# Fitting an antibody to a Se/S carrier-like protein from Bacillota

Our target is a putative Se/S carrier protein-like domain-containing protein from Bacillota, and the sequence shown may be just one domain of it.

Target: MINQEELYIIVFESTHHAIAGEKIFKESNYKFDVIPTPREITHSCGLSIRFHKDKLNDVKMKMAEGNILIKGIYEIQKIDKDKIIHQVG

The binder is an antibody Fv, with a heavy chain (HC) and a light chain (LC). Residues are numbered sequentially along each chain as shown.

Starting design: VH: EVQLQQSGTVLARPGASVKMSCKASGYIDDDDRSHWVKQRPGQGLEWIGTIDPFVDIESYNQKFKGKAKLTAVTSASTAYMEVSSLTNEDSAVYYCTRDNWFPDPYEVYWGQGTSVTVSS VL: DVLMTQTPLSLPVSLGDQASISCRSSQSFLHSLRNSYREWYLQKPGQSPKLLIYKVSNRASGVPDRFSGSGSGTDFTLKISRVEAEDLGVYYCFQGLWDFTFGGGTKLEIK

A caution first: every structure and every outcome here is computed, so treat them as a model's reasonable guesses, not as measurements.

How does the starting design sit? HC Phe54 rests against target Leu7, Ile9, Arg50 and Ile76. Around it, charges pair up: HC Asp31 with target Lys78, HC Asp52 with Arg50, and HC Asp56 with Lys83. HC Trp101 and Phe102 both lean on Leu7. On the other side, LC Trp98 covers target Pro36, LC Leu97 meets Val34, and LC Tyr37 hydrogen-bonds to Glu22.

We change a few residues at a time, always working from the best design so far.

## HC F54I + LC L33P

The first variant makes one swap in each chain. HC Phe54 sits among Leu7, Ile9, Arg50 and Ile76 of the target, while LC Leu33 rests against target Glu22.

This variant is predicted to bind much worse, so we keep the starting design. The model no longer places either new residue reliably. Isoleucine is smaller than phenylalanine and has no ring, and proline stiffens the backbone; either could be the cause, and the pair doesn't say which.

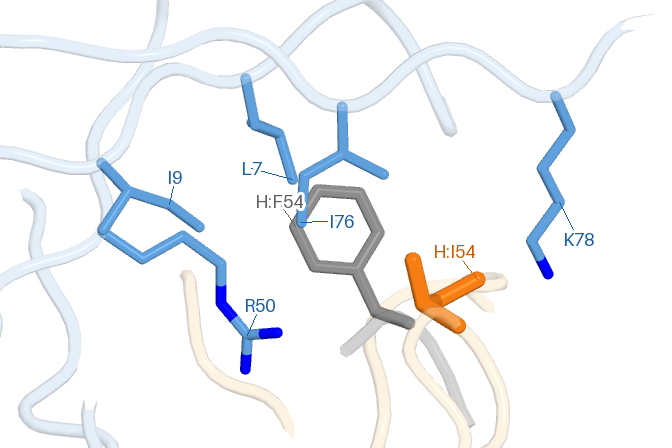
HC F54I laid onto the earlier design's pose, with the old side chain in gray, the new one in orange and target Leu7, Ile9, Arg50, Ile76 and Lys78 in blue. These views use one predicted model apiece and draw its polar contacts as dashes; only those that persist from model to model count as bonds in the text.

## HC D30E + HC D56S

Now two heavy-chain aspartates. Asp30 has no lasting contact with the target. Asp56 forms a salt bridge with target Lys83.

The variant ranks far worse, and the starting design stays in place. Again neither new residue gets a dependable position. Serine carries no charge, so it cannot replace the salt bridge to Lys83. That is a likely reason, though D30E came along too.

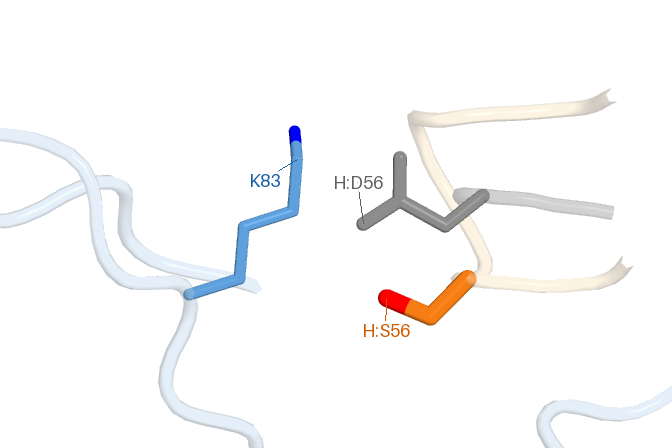
HC D56S beside target Lys83.

## HC Y27V + HC D30H + LC L97M

Three swaps this time. HC Tyr27 and HC Asp30 make no lasting contact with the target; LC Leu97 rests against target Val34.

The variant is expected to be a weaker binder, and we don't carry it forward. Yet the contacts hardly change: Val27 and His30 still touch nothing consistently, and Met97 still meets Val34. So the contacts don't explain this result, and no single swap can be blamed.

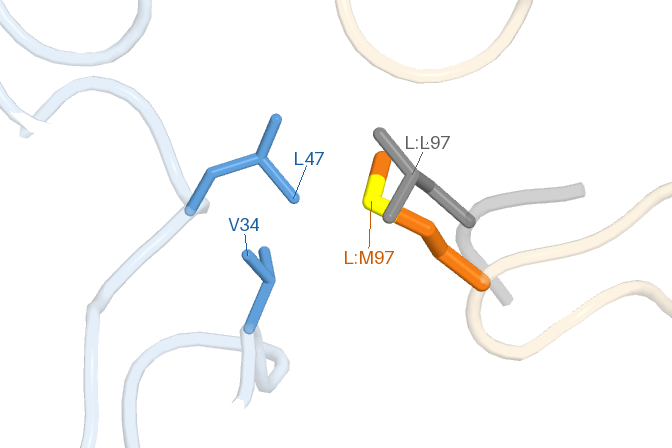
LC L97M near target Val34 and Leu47.

## HC D30N + HC D31G + LC W98F

Another set of three. HC Asp30 is without a stable partner, HC Asp31 forms a salt bridge with target Lys78, and LC Trp98 covers target Pro36.

This one is predicted to bind better, and it becomes the best design so far. Gly31 gives up the salt bridge, but the backbone of Asn30 now hydrogen-bonds to target Arg50. Phe98 touches Val34, Ile35, Pro36 and Leu47, and HC Arg33 pairs with target Asp33. The wider greasy contact around Phe98 may help, but the three swaps share the credit.

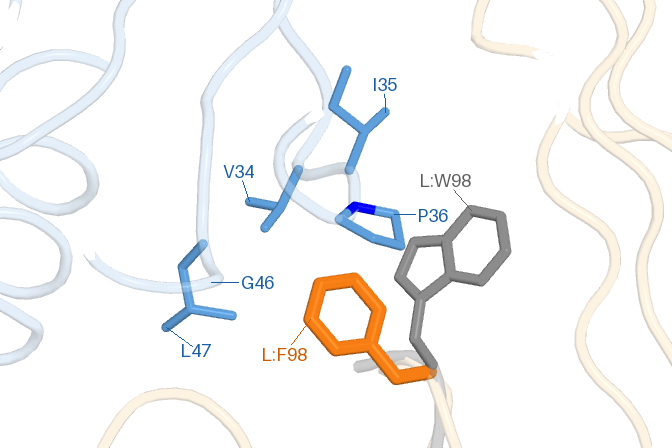
LC W98F with target Val34, Ile35, Pro36, Gly46 and Leu47.

## HC F54W

A single swap, back at position 54. In the current design, HC Phe54 rests against target Leu7, Arg50 and Ile76.

The variant ranks better, and we carry it forward. Trp54 keeps those three neighbors and adds Gln4, Tyr8, Ile9 and Ile35. Its side chain also hydrogen-bonds to the backbone of Gln4. With only one residue changed, the gain belongs to this swap. The likely reason is size: a larger aromatic side chain covers more of this mostly greasy strip.

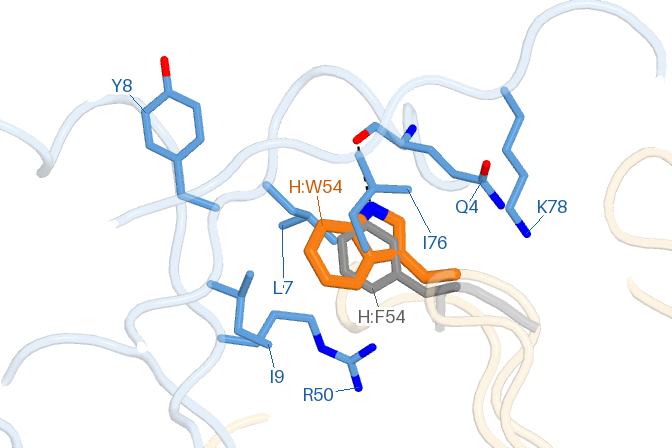
HC F54W among target Gln4, Leu7, Tyr8, Ile9, Arg50, Ile76 and Lys78.

## HC D29S + HC W101P

HC Asp29 rests against target Ile2. HC Trp101 spreads over target Leu7, Lys31, Phe32, Phe51 and His52.

Together, the swaps are expected to give a weaker binder, so the tryptophan-54 design remains our reference. Ser29 only grazes Ile2, and Pro101 now meets Asp33. Phe102 picks up Leu7, Lys31 and Arg50, while the backbone hydrogen bond from Asn30 to Arg50 disappears. These mixed gains and losses don't settle the reason, or which swap matters more.

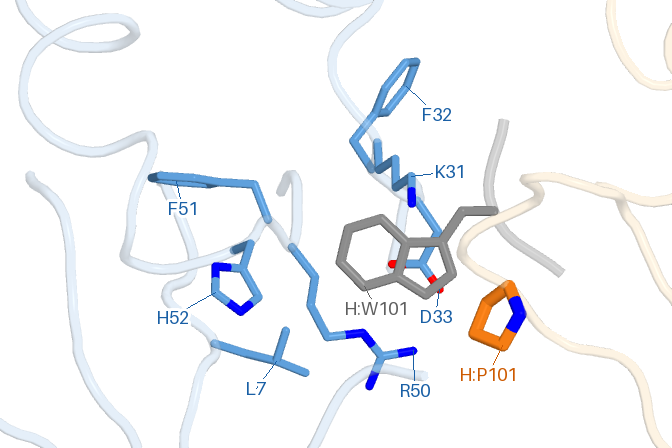
HC W101P with target Leu7, Lys31, Phe32, Asp33, Arg50, Phe51 and His52.

## HC F102I + LC Y37K

One swap per chain. HC Phe102 rests against target Phe32 and shares a backbone-to-backbone hydrogen bond with it. LC Tyr37 hydrogen-bonds to target Glu22.

The prediction is worse binding, and the variant is set aside. Ile102 leans on Lys31 instead, and Lys37 finds no stable partner, even with an acid nearby. The likely cost is the loss of an aromatic ring, a polar contact or both; we can't separate them here.

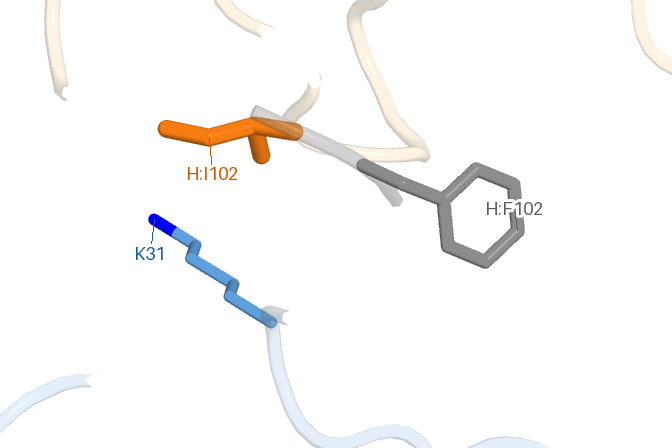
HC F102I beside target Lys31, with the old binder laid onto the new pose.

## HC G31T + HC V55Y

HC Gly31 lightly touches target Ile2, Leu7 and Arg50. HC Val55 uses its backbone to hydrogen-bond to target Lys83.

This variant ranks worse, and the best design so far is unchanged. Thr31 just grazes Gln4. Tyr55, by contrast, gains plenty: Ile9, Ile35, Pro38, Arg50 and Ile76, plus a hydrogen bond to Arg50. But Trp54 loses Leu7 and its hydrogen bond to Gln4. Perhaps the bulky tyrosine crowds its neighbor, though G31T changed as well.

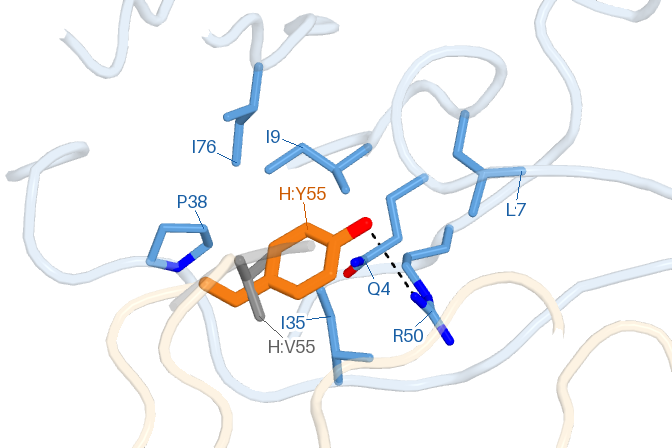
HC V55Y with target Gln4, Leu7, Ile9, Ile35, Pro38, Arg50 and Ile76.

## HC D29S + HC R33H + HC F102L

Three heavy-chain swaps. Asp29 rests against target Ile2. Arg33 forms a salt bridge with target Asp33, and its side chain hydrogen-bonds to the backbone of Val34. Phe102 has its contact and backbone hydrogen bond with Phe32.

The variant is predicted to bind far worse and goes no further. Ser29 only skims Ile2, His33 has no lasting contact, and Leu102 shifts to Lys31. Histidine is shorter than arginine and much less reliably charged, so losing the pairing with Asp33 is a plausible cause, but only one of three candidates.

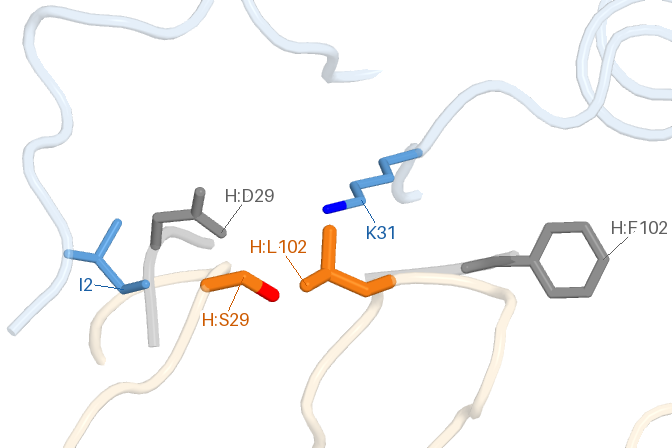
HC F102L and D29S near target Ile2 and Lys31, with the old binder laid onto the new pose.

## HC Y27F + HC D29V + HC D32I

These three residues lie near the start of the target chain. HC Tyr27 rests against target Met1 and Ile2, Asp29 against Ile2, and Asp32 just grazes Ile2.

The variant is expected to be a weaker binder, and we keep what we have. Phe27 now only skims Met1, and Val29 does the same with Ile2. Ile32 lightly meets Gln4, Leu7 and Arg50. The new side chains are greasier, yet none gains a firm contact, which may be why nothing offsets the lost backbone hydrogen bond from Asn30 to Arg50.

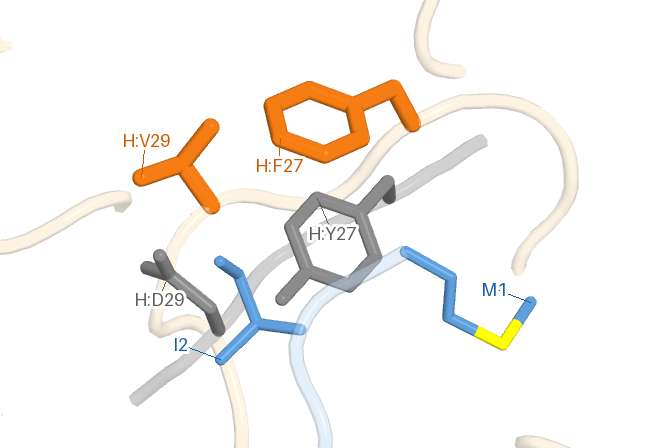
HC D29V and Y27F near target Met1 and Ile2.

## HC N30D + LC F98I

This variant restores the original aspartate at HC position 30 and changes LC position 98 again. HC Asn30 hydrogen-bonds to target Arg50 through its backbone. LC Phe98 covers Val34, Ile35, Pro36 and Leu47.

It ranks worse, so neither swap is kept. Asp30 has no stable contact, and Ile98 keeps Ile35, Pro36 and Leu47 but drops Val34. Isoleucine lacks the broad, flat ring of phenylalanine, which may leave this greasy patch less well covered. N30D could contribute too.

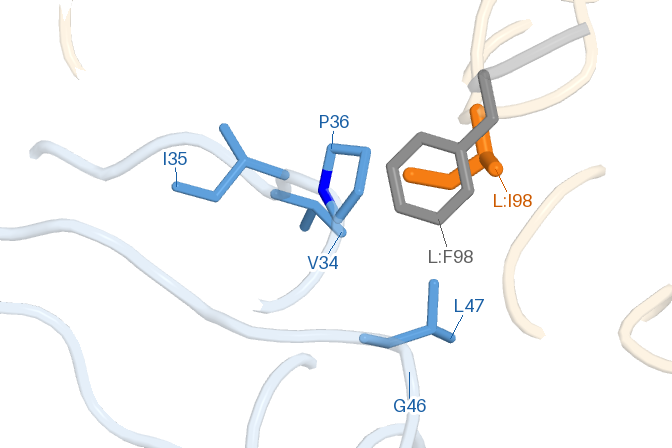
LC F98I with target Val34, Ile35, Pro36, Gly46 and Leu47.

## HC D29F + HC R33K

HC Asp29 rests against target Ile2. HC Arg33 pairs with target Asp33 and hydrogen-bonds to the backbone of Val34.

The prediction barely moves: this variant ranks about level with the best design so far, and we don't carry it forward. Phe29 moves over to Lys31 and His52. Lys33 keeps the salt bridge with Asp33 but loses the hydrogen bond to Val34. Keeping a positive charge opposite Asp33 may be what holds the ranking steady.

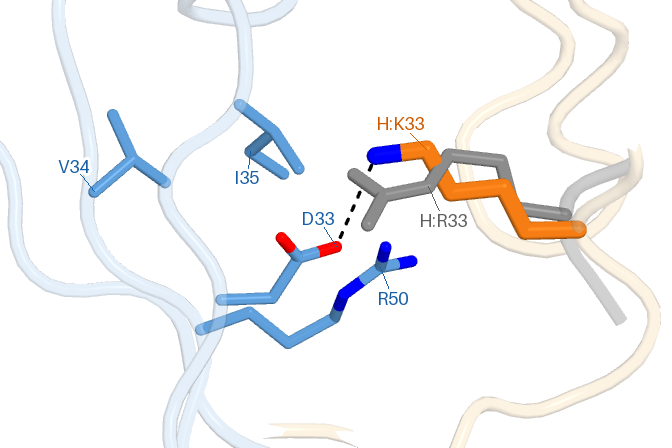
HC R33K with target Asp33, Val34, Ile35 and Arg50.

## HC V55I + LC L33I

Two modest swaps between greasy residues. HC Val55 hydrogen-bonds to target Lys83 through its backbone. LC Leu33 rests against target Ile19 and Glu22.

Even so, the variant is predicted to bind worse, and it is dropped. Ile55 keeps the backbone hydrogen bond and gains Ile35, Pro36 and Pro38; Ile33 adds Leu47. Meanwhile, Trp54 loses Tyr8 and Ile35. The slightly larger residue at 55 may disturb its neighbor, but the pair leaves that open.

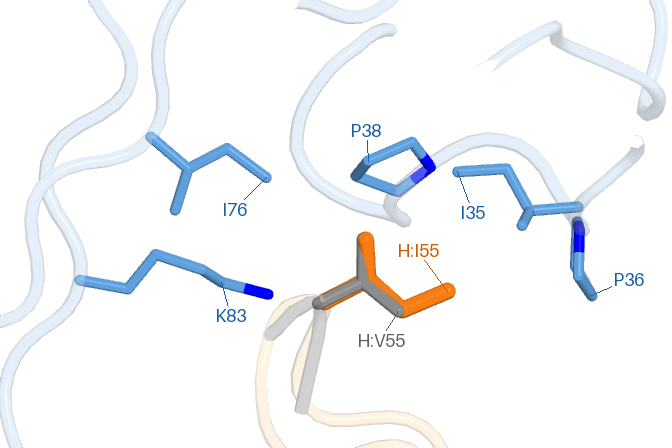
HC V55I with target Ile35, Pro36, Pro38, Ile76 and Lys83.

## HC P53I + HC D56E

HC Pro53 makes a backbone hydrogen bond to target Lys78, and HC Asp56 forms a salt bridge with the same lysine.

The variant ranks far worse, and the best design so far stands. The whole binder shifts on the target. Ile53 merely skims Lys78, and Glu56 loses its salt bridge, hydrogen-bonding to Arg39 through its backbone instead. Arg33 also loses its pairing with Asp33. Glutamate has the same charge as aspartate but is longer, so length may matter here; P53I is equally a suspect.

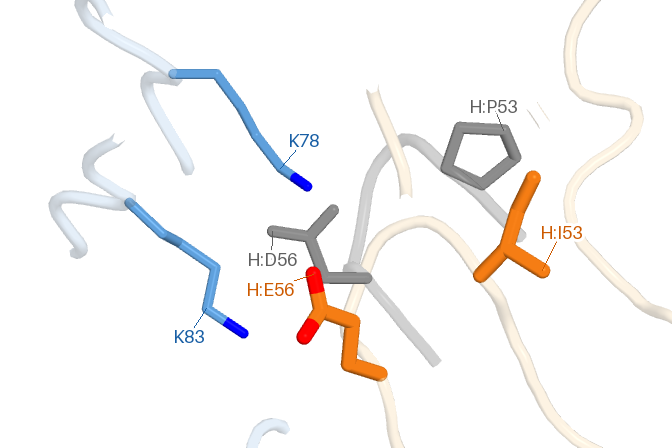
HC D56E and P53I beside target Lys78 and Lys83.

## HC G31F

One swap on its own. HC Gly31 has only light contact with target Ile2, Leu7 and Arg50.

The ranking is about the same, and glycine stays. Phe31 settles against Ile2, but the hydrogen bonds from Asn30 to Arg50, Arg33 to Val34 and Trp54 to Gln4 all go. The new greasy contact may roughly pay for those losses.

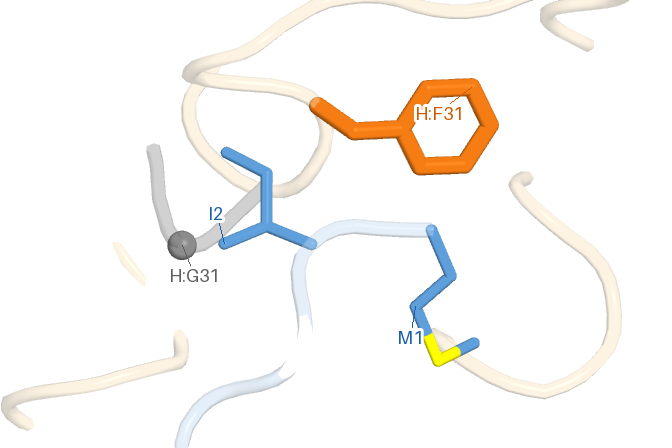
HC G31F near target Met1 and Ile2, with the old binder laid onto the new pose.

## HC W101P + HC P103A

Position 101 returns, with a new partner. HC Trp101 spreads over target Leu7, Lys31, Phe32, Phe51 and His52; HC Pro103 rests against Asn29 and Lys31.

This variant is expected to be a stronger binder, and it becomes the best design so far. Pro101 meets Asp33, Ala103 skims Lys31, and Phe102 gains Leu7 while losing its backbone hydrogen bond with Phe32. The contacts don't explain the improvement. W101P ranked worse alongside D29S, so its effect seems to depend on its company, and neither variant isolates it.

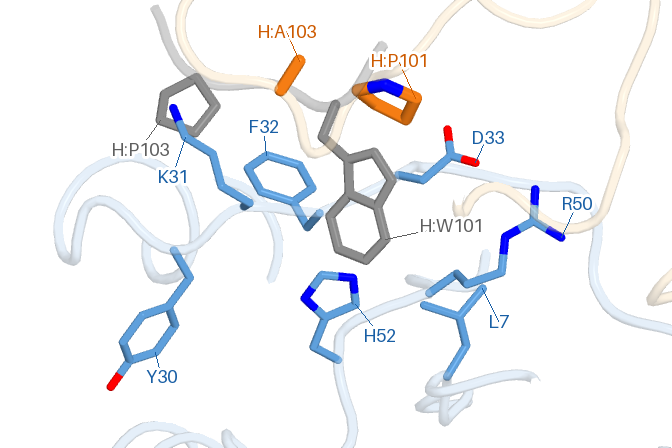
HC W101P and P103A with target Leu7, Tyr30, Lys31, Phe32, Asp33, Arg50 and His52.

## LC F98Q

A single swap on the light chain. LC Phe98 covers target Val34, Ile35, Pro36 and Leu47.

The variant ranks worse, so phenylalanine stays. Gln98 has only light contact with Ile35, Pro36 and Leu47, and Val34 is lost. Because this swap stands alone, the drop belongs to it. A polar side chain is probably a poor match for such a greasy patch.

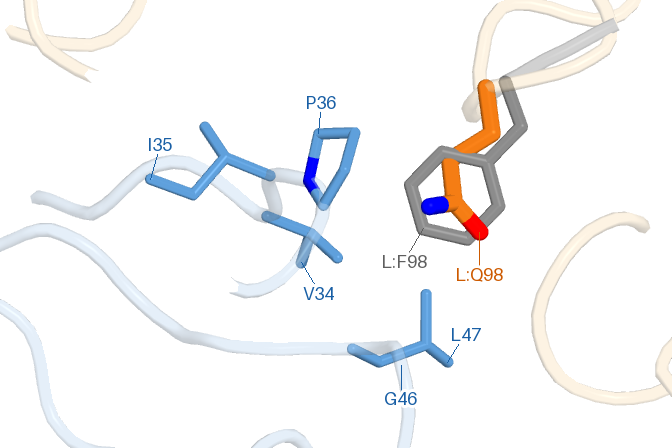
LC F98Q with target Val34, Ile35, Pro36, Gly46 and Leu47.

## The design we end with

The overall best is the variant that brought in HC W101P + HC P103A. It also carries HC D30N, D31G and F54W, and LC W98F.

Final design: VH: EVQLQQSGTVLARPGASVKMSCKASGYIDNGDRSHWVKQRPGQGLEWIGTIDPWVDIESYNQKFKGKAKLTAVTSASTAYMEVSSLTNEDSAVYYCTRDNPFADPYEVYWGQGTSVTVSS VL: DVLMTQTPLSLPVSLGDQASISCRSSQSFLHSLRNSYREWYLQKPGQSPKLLIYKVSNRASGVPDRFSGSGSGTDFTLKISRVEAEDLGVYYCFQGLFDFTFGGGTKLEIK

It is predicted to bind far better than the starting design. HC Phe102 now reaches Leu7, Lys31, Phe32, Asp33, Arg50, Phe51 and His52, and HC Asp56 pairs with both Lys78 and Lys83.

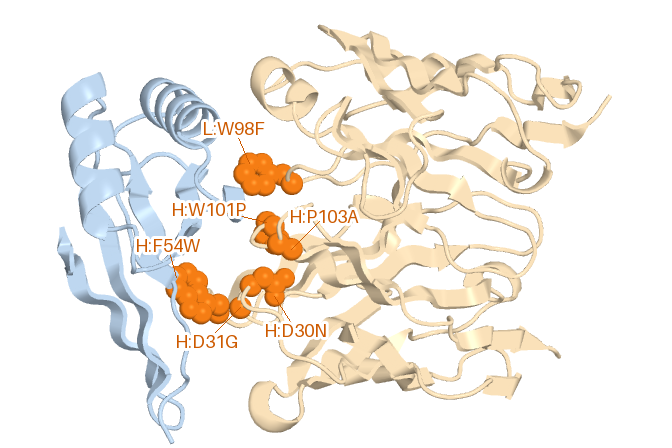
The whole final complex, with the target in pale blue, the binder in pale orange and the side chains that differ from the start as orange spheres.

## What this target wants from a binder

The predictions favor a large aromatic residue at HC 54, over target Leu7, Ile9, Arg50 and Ile76. Tryptophan beats phenylalanine in a clean comparison, and isoleucine fell far behind, though in a pair.

At LC 98 they favor phenylalanine against Val34, Ile35, Pro36 and Leu47. Glutamine is worse on its own evidence; isoleucine also lost, in company.

Charge matters around this patch. Keep aspartate at HC 56, facing Lys78 and Lys83: serine and glutamate both came with large drops, each beside another swap. Keep a positive residue at HC 33, facing Asp33. Lysine appears tolerable there, while histidine was part of a much worse variant.

Phenylalanine looks right at HC 102, since isoleucine and leucine both appeared in losing variants. Valine is the safer choice at HC 55, where tyrosine and isoleucine gained contacts but ranked worse, again with partners. On the light chain, leucine at 33 and tyrosine at 37 are best left alone, on similarly shared evidence.

HC 31 looks forgiving: glycine and phenylalanine rank about equally. HC 101 and 103 remain a puzzle, because proline and alanine work there together for reasons the contacts don't show.

The broader lesson is to avoid judging a swap by its new contacts alone. Several variants gained local contacts and still ranked worse, so check what the neighbors lose.